Biochemist: The target is the RGS domain of the probable inactive serine/threonine-protein kinase roco10 from Dictyostelium discoideum.

Its sequence is: MVVLNNKQSTTYKAFYTHMQSEFNEENLMFYEAIKTFKSLPNQTPDDREIIKIQSKKIYQVFIGENAPKEINLPFLLKKELKNKIDFPDGPSVTVFNDTLTFVISSIEDSFHRFKFTVPTTNKNG

The starting nanobody, numbered sequentially along its chain, is: EVQLLESGGGLVQPGGSLRLSCAASGFPFNLYTMSWVRQAPGKGPEWVSGIDVIDGSTYYADSVQGRFTISRDNSKNTLYLQMNSLRAEDTAVYYCARLNLLIFVPRLALRYIDSRGQGTLVTVSS

Backbone model:
């Protein structure tokens, strides 16, 4: 998504505010968290431990039981994620890729409404 | 492009106070874990403080605990470091840093800095 890679934080802030007005900012937060997670190096044992720690936190915050920023996912996908995150060797940085697919379509729908309903934003972005 | 612009450094006497600011642009500031890192003359970098993106938890190096306070204002895209009871050993260039982490991990923080500013000099001297 072009807005998510934008060089102007003002346009991104406007879109984030739009997502909040739709009670949908958790999906954008999740998207950005996965972007950060996928960029983690995996060259050392410390890197692997970091990947484990970060993946468990992502699950706790966005997916698991009583998640404070819960995103809407099928139960089977949640179960599959938990199993992969809990592997003794830990997950790969790609573990959330299938989950991301569910989230991206919702973000794109919201961006379409944002772009359609804010003509002056197009001139800035 | 990511930009991090520190300000607020200067010359201050022992026991004095300073407030550092870091203006962030070019990325969604409210979605990143941030840190203050310092480098004293002739020494390697050391992390000073961090603030998690996920829940806003704050972290402090033992050498500054109780004297420094990290905060962020997401509406202004600004990170702050309030430094009180300054000592000569606090003399350093202070850098604002963006971390490639969701949870600040003190032991490994320096390894996961993906962007930092040009720094602002703090000199504590009588």
């Amino acid at each position: 998504m072009v807005v998510l890679n934008n060089k102007q934080s003002t346009t991104y802030k406007a879109f984030y505010t739009h997502m909040q007005s739709e009670f949908n900012e958790e999906n954008l937060m999740f998207y950005e968290a996965i972007k950060t997670f996928k960029s983690l190096p995996n060259q050392t044992p410390d890197d692997r431990e970091i990947i484990k720690i970060q993946s468990k936190k992502i699950y706790q915050v966005f997916i698991g039981e009583n998640a404070p920023k819960e995103i809407n996912l099928p139960f089977l996908l949640k179960k599959e994620l938990k199993n992969k995150i809990d592997f003794p060797d830990g997950p790969s940085v790609t573990v959330f890729n299938d989950t991301l697919t569910f989230v991206i379509s919702s973000i794109e729908d919201s961006f379409h409404r944002f772009k359609f309903t804010v003509p002056t934003t197009n001139k800035n972005g | 492009e990511v930009q991090l612009l520190e300000s607020g450094g200067g010359l201050v006497q022992p026991g004095g106070s300073l407030r550092l600011s870091c203006a962030a642009s070019g990325f969604p500031f409210n979605l990143y874990t941030m840190s203050w890192v310092r480098q004293a003359p002739g020494k390697g970098p050391e992390w000073v403080s961090g603030i998690d993106v996920i829940d806003g938890s704050t972290y402090y190096a033992d050498s500054v605990q109780g004297r420094f306070t990290i905060s962020r204002d997401n509406s202004k895209n600004t990170l702050y470091l309030q430094m009180n009871s300054l000592r000569a050993e606090d003399t350093a260039v202070y850098y604002c840093a963006r971390l490639n982490l969701l949870i600040f991990v003190p032991r490994l923080a320096l390894r996961y800095i993906d962007s930092r500013g040009q720094g602002t000099l703090v000199t504590v001297s009588s």

Structural biologist: All structures and effects here come from computation, not from laboratory measurement.

Biochemist: What do Ile54Phe and Leu108Lys do to the nanobody?

Structural biologist: This mutant is expected to be a stronger binder and becomes the template. In CDR2, Ile54 rests against target Lys57 and Val61, whereas the larger phenylalanine reaches a hydrophobic patch of target Met29, Val61 and Phe62. In CDR3, Leu108 lies against target Asp46 and Ile50, and lysine makes a salt bridge to Asp46, while binder Arg107 loses its own. Either substitution could be responsible.

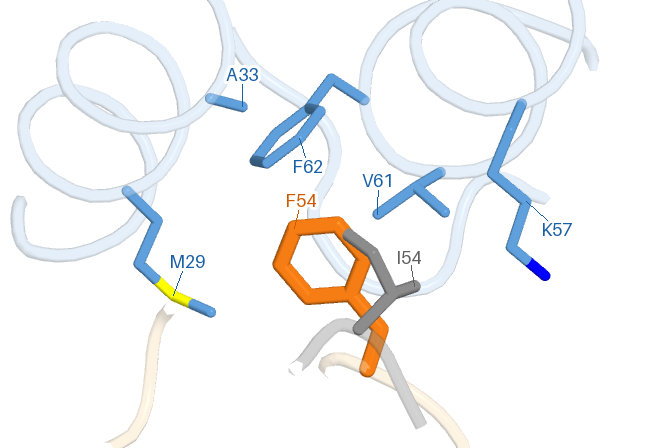
Ile54Phe near target Met29, Val61 and Phe62, with the old side chain gray, the new one orange and target residues blue. In every panel, a dashed line is a polar contact in that particular model; a bond that most other predictions lack is treated as absent in the text.

Biochemist: What about Ile103Thr?

Structural biologist: A stronger binder is expected, so threonine joins the template. Both residues touch target Lys57 and hydrogen-bond to target Gln54 through their backbone. The gains lie elsewhere: binder Asn30, Asp52 and Asp55 engage target Tyr16, Lys57 and Val61, respectively, although binder Tyr112 loses its hydrogen bond to target Asp47. Perhaps a smaller, polar neighbor suits the charged Lys57.

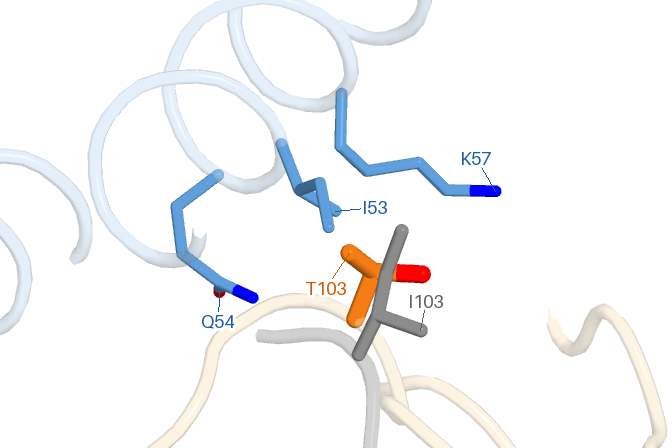
Ile103Thr beside target Ile53, Gln54 and Lys57.

Biochemist: And Phe54Ile with Lys108Ser?

Structural biologist: That is expected to be a weaker binder, so the template stays. Isoleucine keeps target Val61 and Phe62 but misses Met29 and Ala33, which the ring reaches in the template. Serine gives up the salt bridge to target Asp46, and binder Asp52 and Ser57 both release target Lys57.

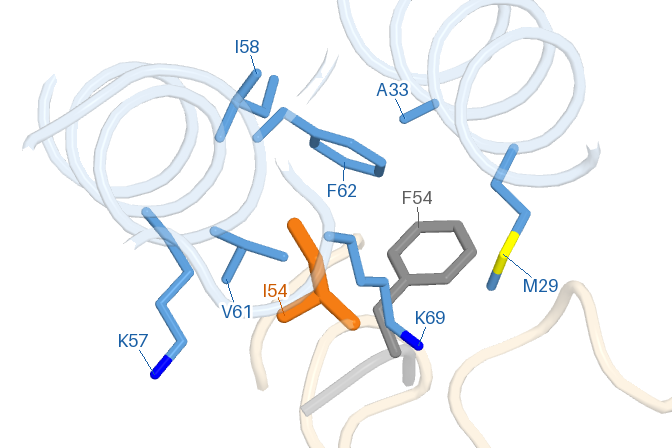
Phe54Ile among target Met29, Ala33, Val61 and Phe62.

Biochemist: How do Phe54Leu, Asn100Leu and Leu101Tyr fare?

Structural biologist: Together they are expected to give a much weaker binder. Leu54 also falls short of target Met29 and Ala33. The nonpolar Leu100 cannot replace asparagine's hydrogen bond to target Ser39 and only grazes the surface. Tyr101 keeps target Gln54 and adds Ile50, apparently without making up the difference.

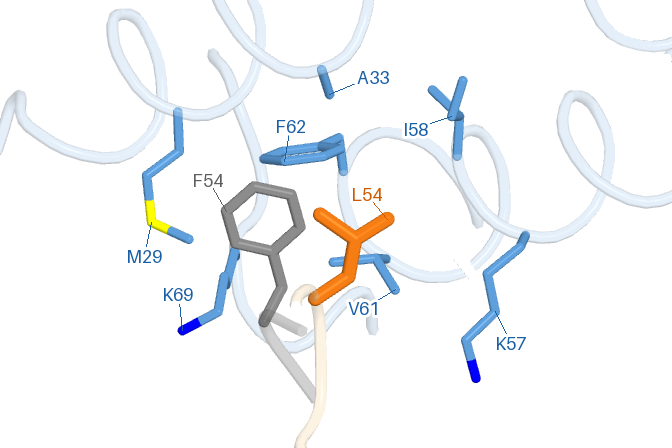
Phe54Leu with target Met29, Ala33, Ile58, Val61 and Phe62.

Biochemist: What happens with Asp55Tyr and Asn100Gln?

Structural biologist: The expectation is a much weaker binder. Asp55 pairs with target Lys57 and touches Val61, while the uncharged tyrosine lies against target Pro68 instead. Binder Ser57 loses its hydrogen bond to that lysine too. Gln100 still bonds to target Ser39, now to its backbone as well, so I suspect the loss around Lys57, though neither substitution is isolated.

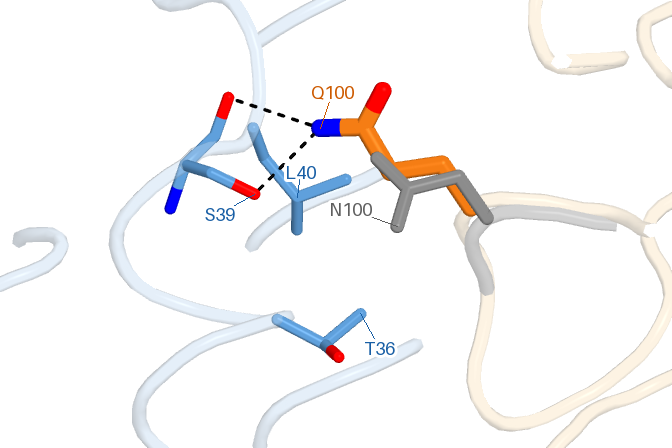
Asn100Gln next to target Thr36, Ser39 and Leu40.

Biochemist: Suppose the substitutions are Phe54Leu, Thr103His and Lys108Ser?

Structural biologist: Then the mutant is expected to be a weaker binder. Histidine preserves threonine's contacts with target Gln54 and Lys57. However, Leu54 loses target Met29 and Ala33, and Ser108 loses target Asp46, so the shorter reach of these side chains is a plausible cause.

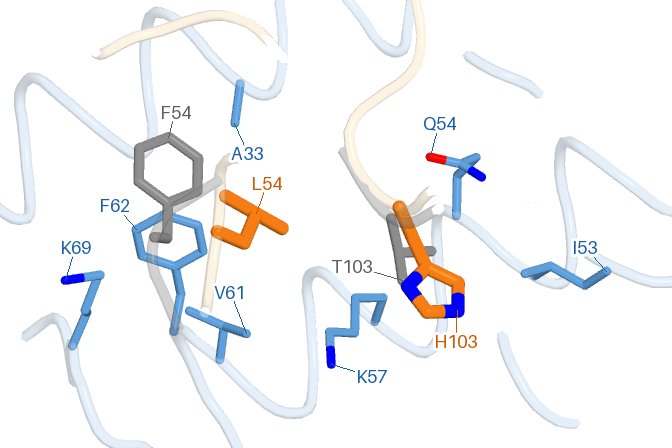
Phe54Leu and Thr103His with target Gln54, Lys57, Val61 and Phe62.

Biochemist: What of Asn30Asp with Leu101Trp?

Structural biologist: A much weaker binder is expected. In CDR1, Asp30 still touches target Tyr16 but lacks asparagine's hydrogen bond. Residue 101 moves from target Gln54 to Met29 and Glu32, while binder Asn100 and Leu102 lose their hydrogen bonds to target Ser39 and Gln54. The bulky indole may be displacing CDR3.

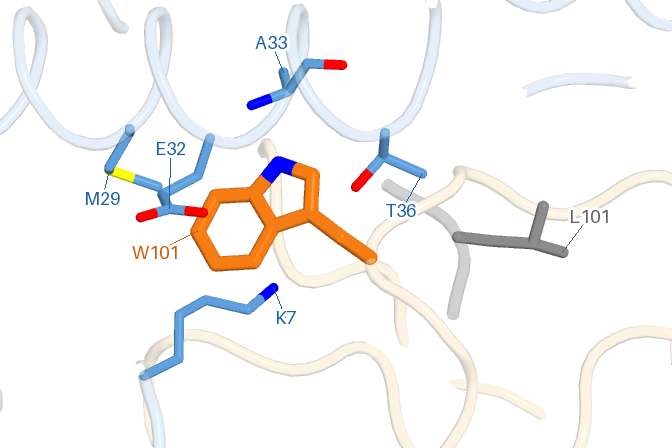
Leu101Trp near target Met29 and Glu32, with the old binder laid onto the new pose.

Biochemist: And the combination of Phe27Tyr, Asn30Leu and Asp55Asn?

Structural biologist: It is expected to be a far weaker binder than the template. Tyr27 loses a faint contact with target Gln8, and Leu30 merely brushes target Tyr16 where asparagine forms a hydrogen bond. Asn55 has no lasting contact in place of the salt bridge to target Lys57. Since asparagine is about aspartate's size, charge may matter there.

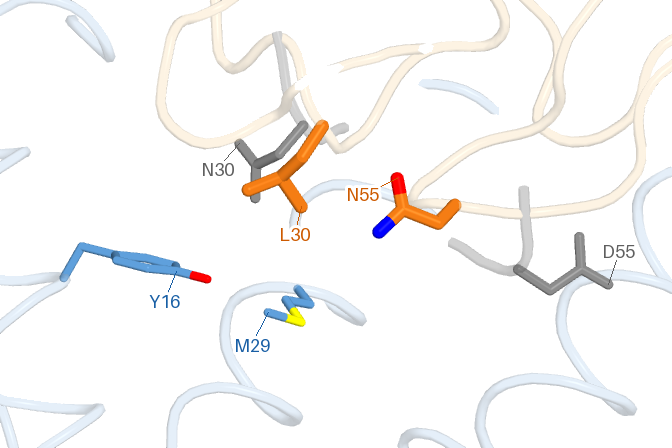
Asp55Asn and Asn30Leu with target Tyr16 and Met29, the old binder overlaid on the new pose.

Biochemist: Where do Tyr32Phe and Phe54Pro lead?

Structural biologist: To what is expected to be a much weaker binder. Residue 32 loses its light touch on target Lys7. Proline stays beside target Val61 and Phe62 but misses Met29 and Ala33, and its constrained backbone could also distort CDR2.

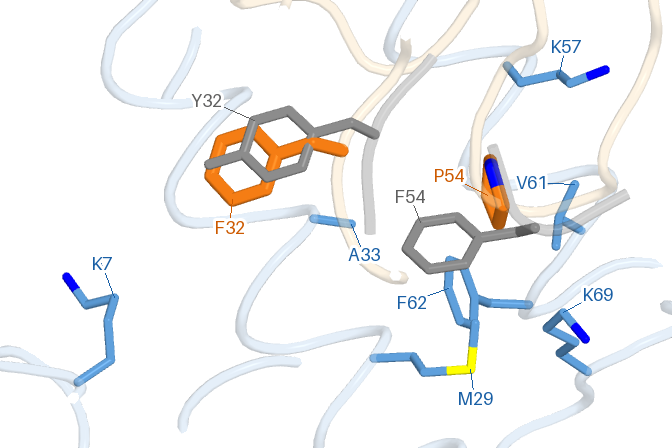
Phe54Pro and Tyr32Phe with target Lys7, Met29, Val61 and Phe62.

Biochemist: What does Leu31Arg do alone?

Structural biologist: It is expected to make a weaker binder. Leucine only skims target Lys7, Tyr12 and Glu32, whereas arginine forms a salt bridge with Glu32 and leans on target Tyr16. But binder Asn30 loses its hydrogen bond to Tyr16, and binder Asp55 leaves target Val61. The new charge pair seems not to repay that disturbance.

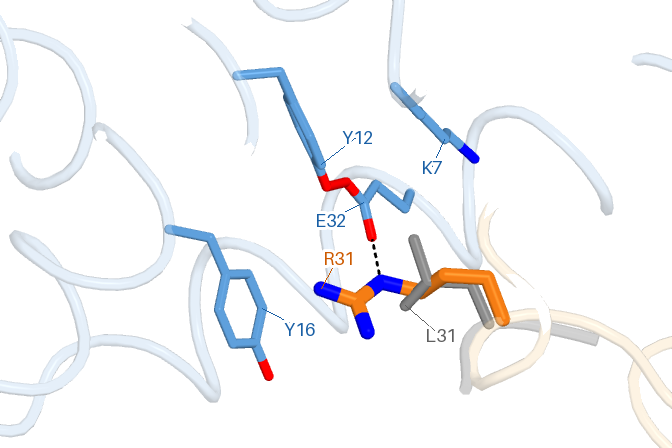
Leu31Arg among target Lys7, Tyr12, Tyr16 and Glu32.

Biochemist: How about Tyr32Phe, Phe54Met and Asp55Glu?

Structural biologist: This mutant is expected to be a much weaker binder. Phe32 again misses target Lys7. Methionine touches target Val61 and Lys69, leaving most of the hydrophobic patch. Glu55 keeps the negative charge yet loses the salt bridge to target Lys57, suggesting that length matters too.

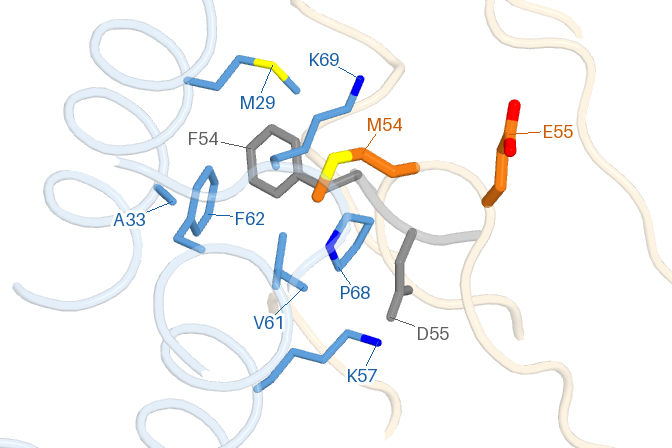
Phe54Met and Asp55Glu near target Lys57, Val61, Phe62 and Lys69.

Biochemist: And Thr103Ile, Lys108Ser and Ala109Ser?

Structural biologist: Those are expected to yield a far weaker binder. Ile103 keeps the direct contacts, but the gains at binder Asn30, Asp52 and Asp55 that accompany threonine disappear, which supports an indirect role for it. Ser108 loses target Asp46, and residue 109 has no stable target contact either way.

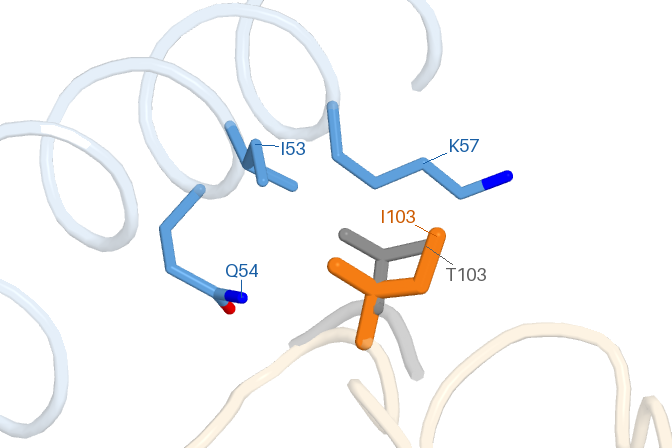
Thr103Ile alongside target Ile53, Gln54 and Lys57.

Biochemist: What is the effect of Thr33Ala?

Structural biologist: A much weaker binder is expected, leaving the template unchanged. Neither residue steadily touches the target, so direct contacts don't explain it. Binder Asp55 loses target Val61 and binder Ser57 loses target Lys57, hinting that Thr33 supports CDR2.

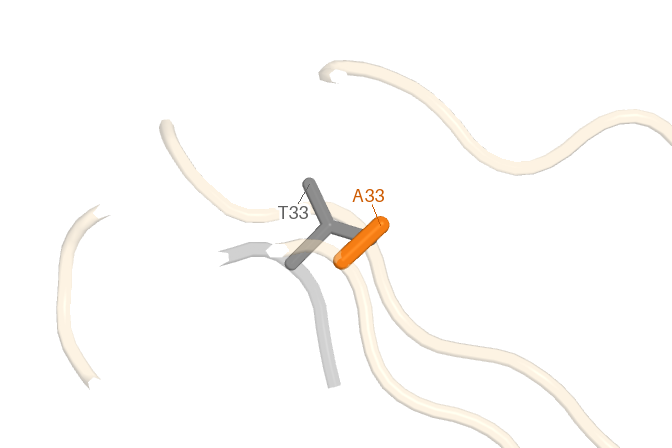
Thr33Ala, with no target residue close enough to be drawn.

Biochemist: How do Pro28Leu, Leu31Phe and Phe104Leu fare?

Structural biologist: The mutant is expected to be a stronger binder, and all three enter the template. Binder residue 28 trades target Lys7 for Tyr12 and Lys13. Where Leu31 makes only glancing contacts, Phe31 settles against target Tyr16, Leu28, Met29 and Glu32. Binder Tyr32 gains firmer contact with target Lys7, though binder Phe54 loses target Val61. Residue 104 has no persistent contact before or after. Fuller CDR1 packing is the likely reason, but no single substitution can be credited.

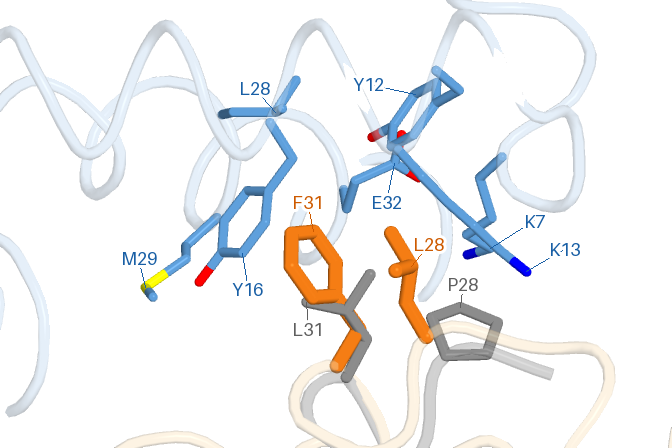
Leu31Phe and Pro28Leu with target Tyr12, Lys13, Tyr16, Leu28, Met29 and Glu32.

Biochemist: What about Lys108Leu?

Structural biologist: It is expected to be about as strong a binder, and the template keeps lysine. Leucine still lies against target Asp46 and Ile50 without the salt bridge. Binder Arg111 now pairs with Asp46 and binder Leu101 reaches Ile50, which may compensate. The charge at 108 therefore looks dispensable.

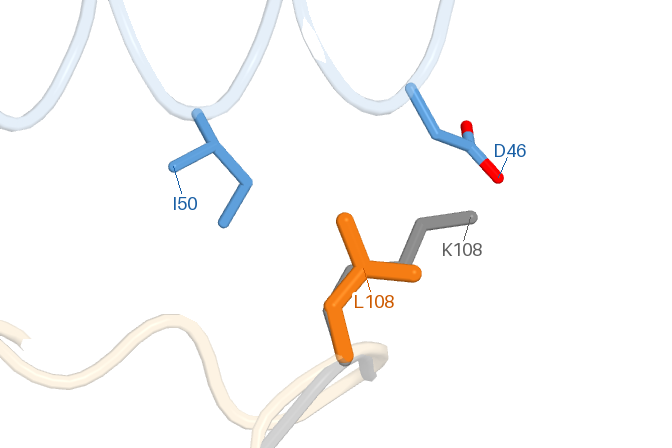
Lys108Leu beside target Asp46 and Ile50.

Biochemist: Which design comes out best overall?

Structural biologist: The one carrying Pro28Leu, Leu31Phe, Ile54Phe, Ile103Thr, Phe104Leu and Leu108Lys. It is expected to be a much stronger binder than the starting nanobody, and its interface is predicted with confidence.

Its sequence is: EVQLLESGGGLVQPGGSLRLSCAASGFLFNFYTMSWVRQAPGKGPEWVSGIDVFDGSTYYADSVQGRFTISRDNSKNTLYLQMNSLRAEDTAVYYCARLNLLTLVPRKALRYIDSRGQGTLVTVSS

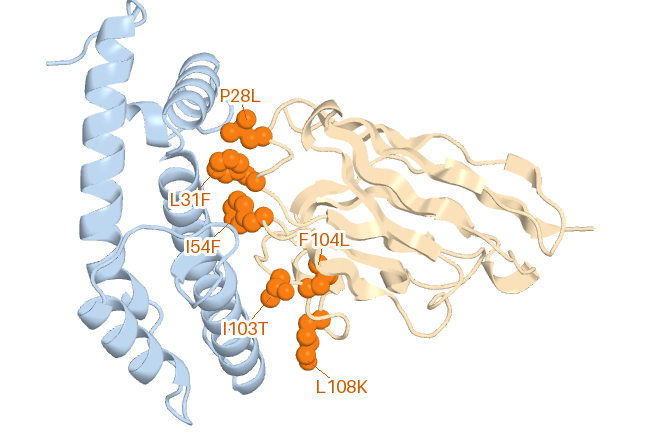
The whole final complex, with the target pale blue, the binder pale orange and side chains that differ from the start as orange spheres.

Biochemist: So what does this target want from a binder?

Structural biologist: The predictions favor aromatic rings at binder positions 31 and 54, covering the surface around target Tyr16, Met29 and Phe62. In CDR1 they also favor leucine at 28 against target Tyr12, and Asn30 hydrogen-bonded to target Tyr16. Around target Lys57 they favor short acidic or polar side chains: binder Asp52, Asp55, Ser57 and Thr103.

In CDR3, the favored design hydrogen-bonds Asn100 to target Ser39 and the backbone of residues 102 and 103 to target Gln54. Binder Val105 and Tyr112 cover target Ile50, binder Arg111 pairs with target Asp47, and either lysine or leucine serves at 108.

In the binder, the predictions argue against arginine at 31, isoleucine at 103 and alanine at 33, even though that position has no steady target contact. Nonaromatic residues at 54, bulky rings at 101, serine at 108 and replacements for Asn30 or Asp55 also look unfavorable, with less certainty because each appears only alongside other substitutions.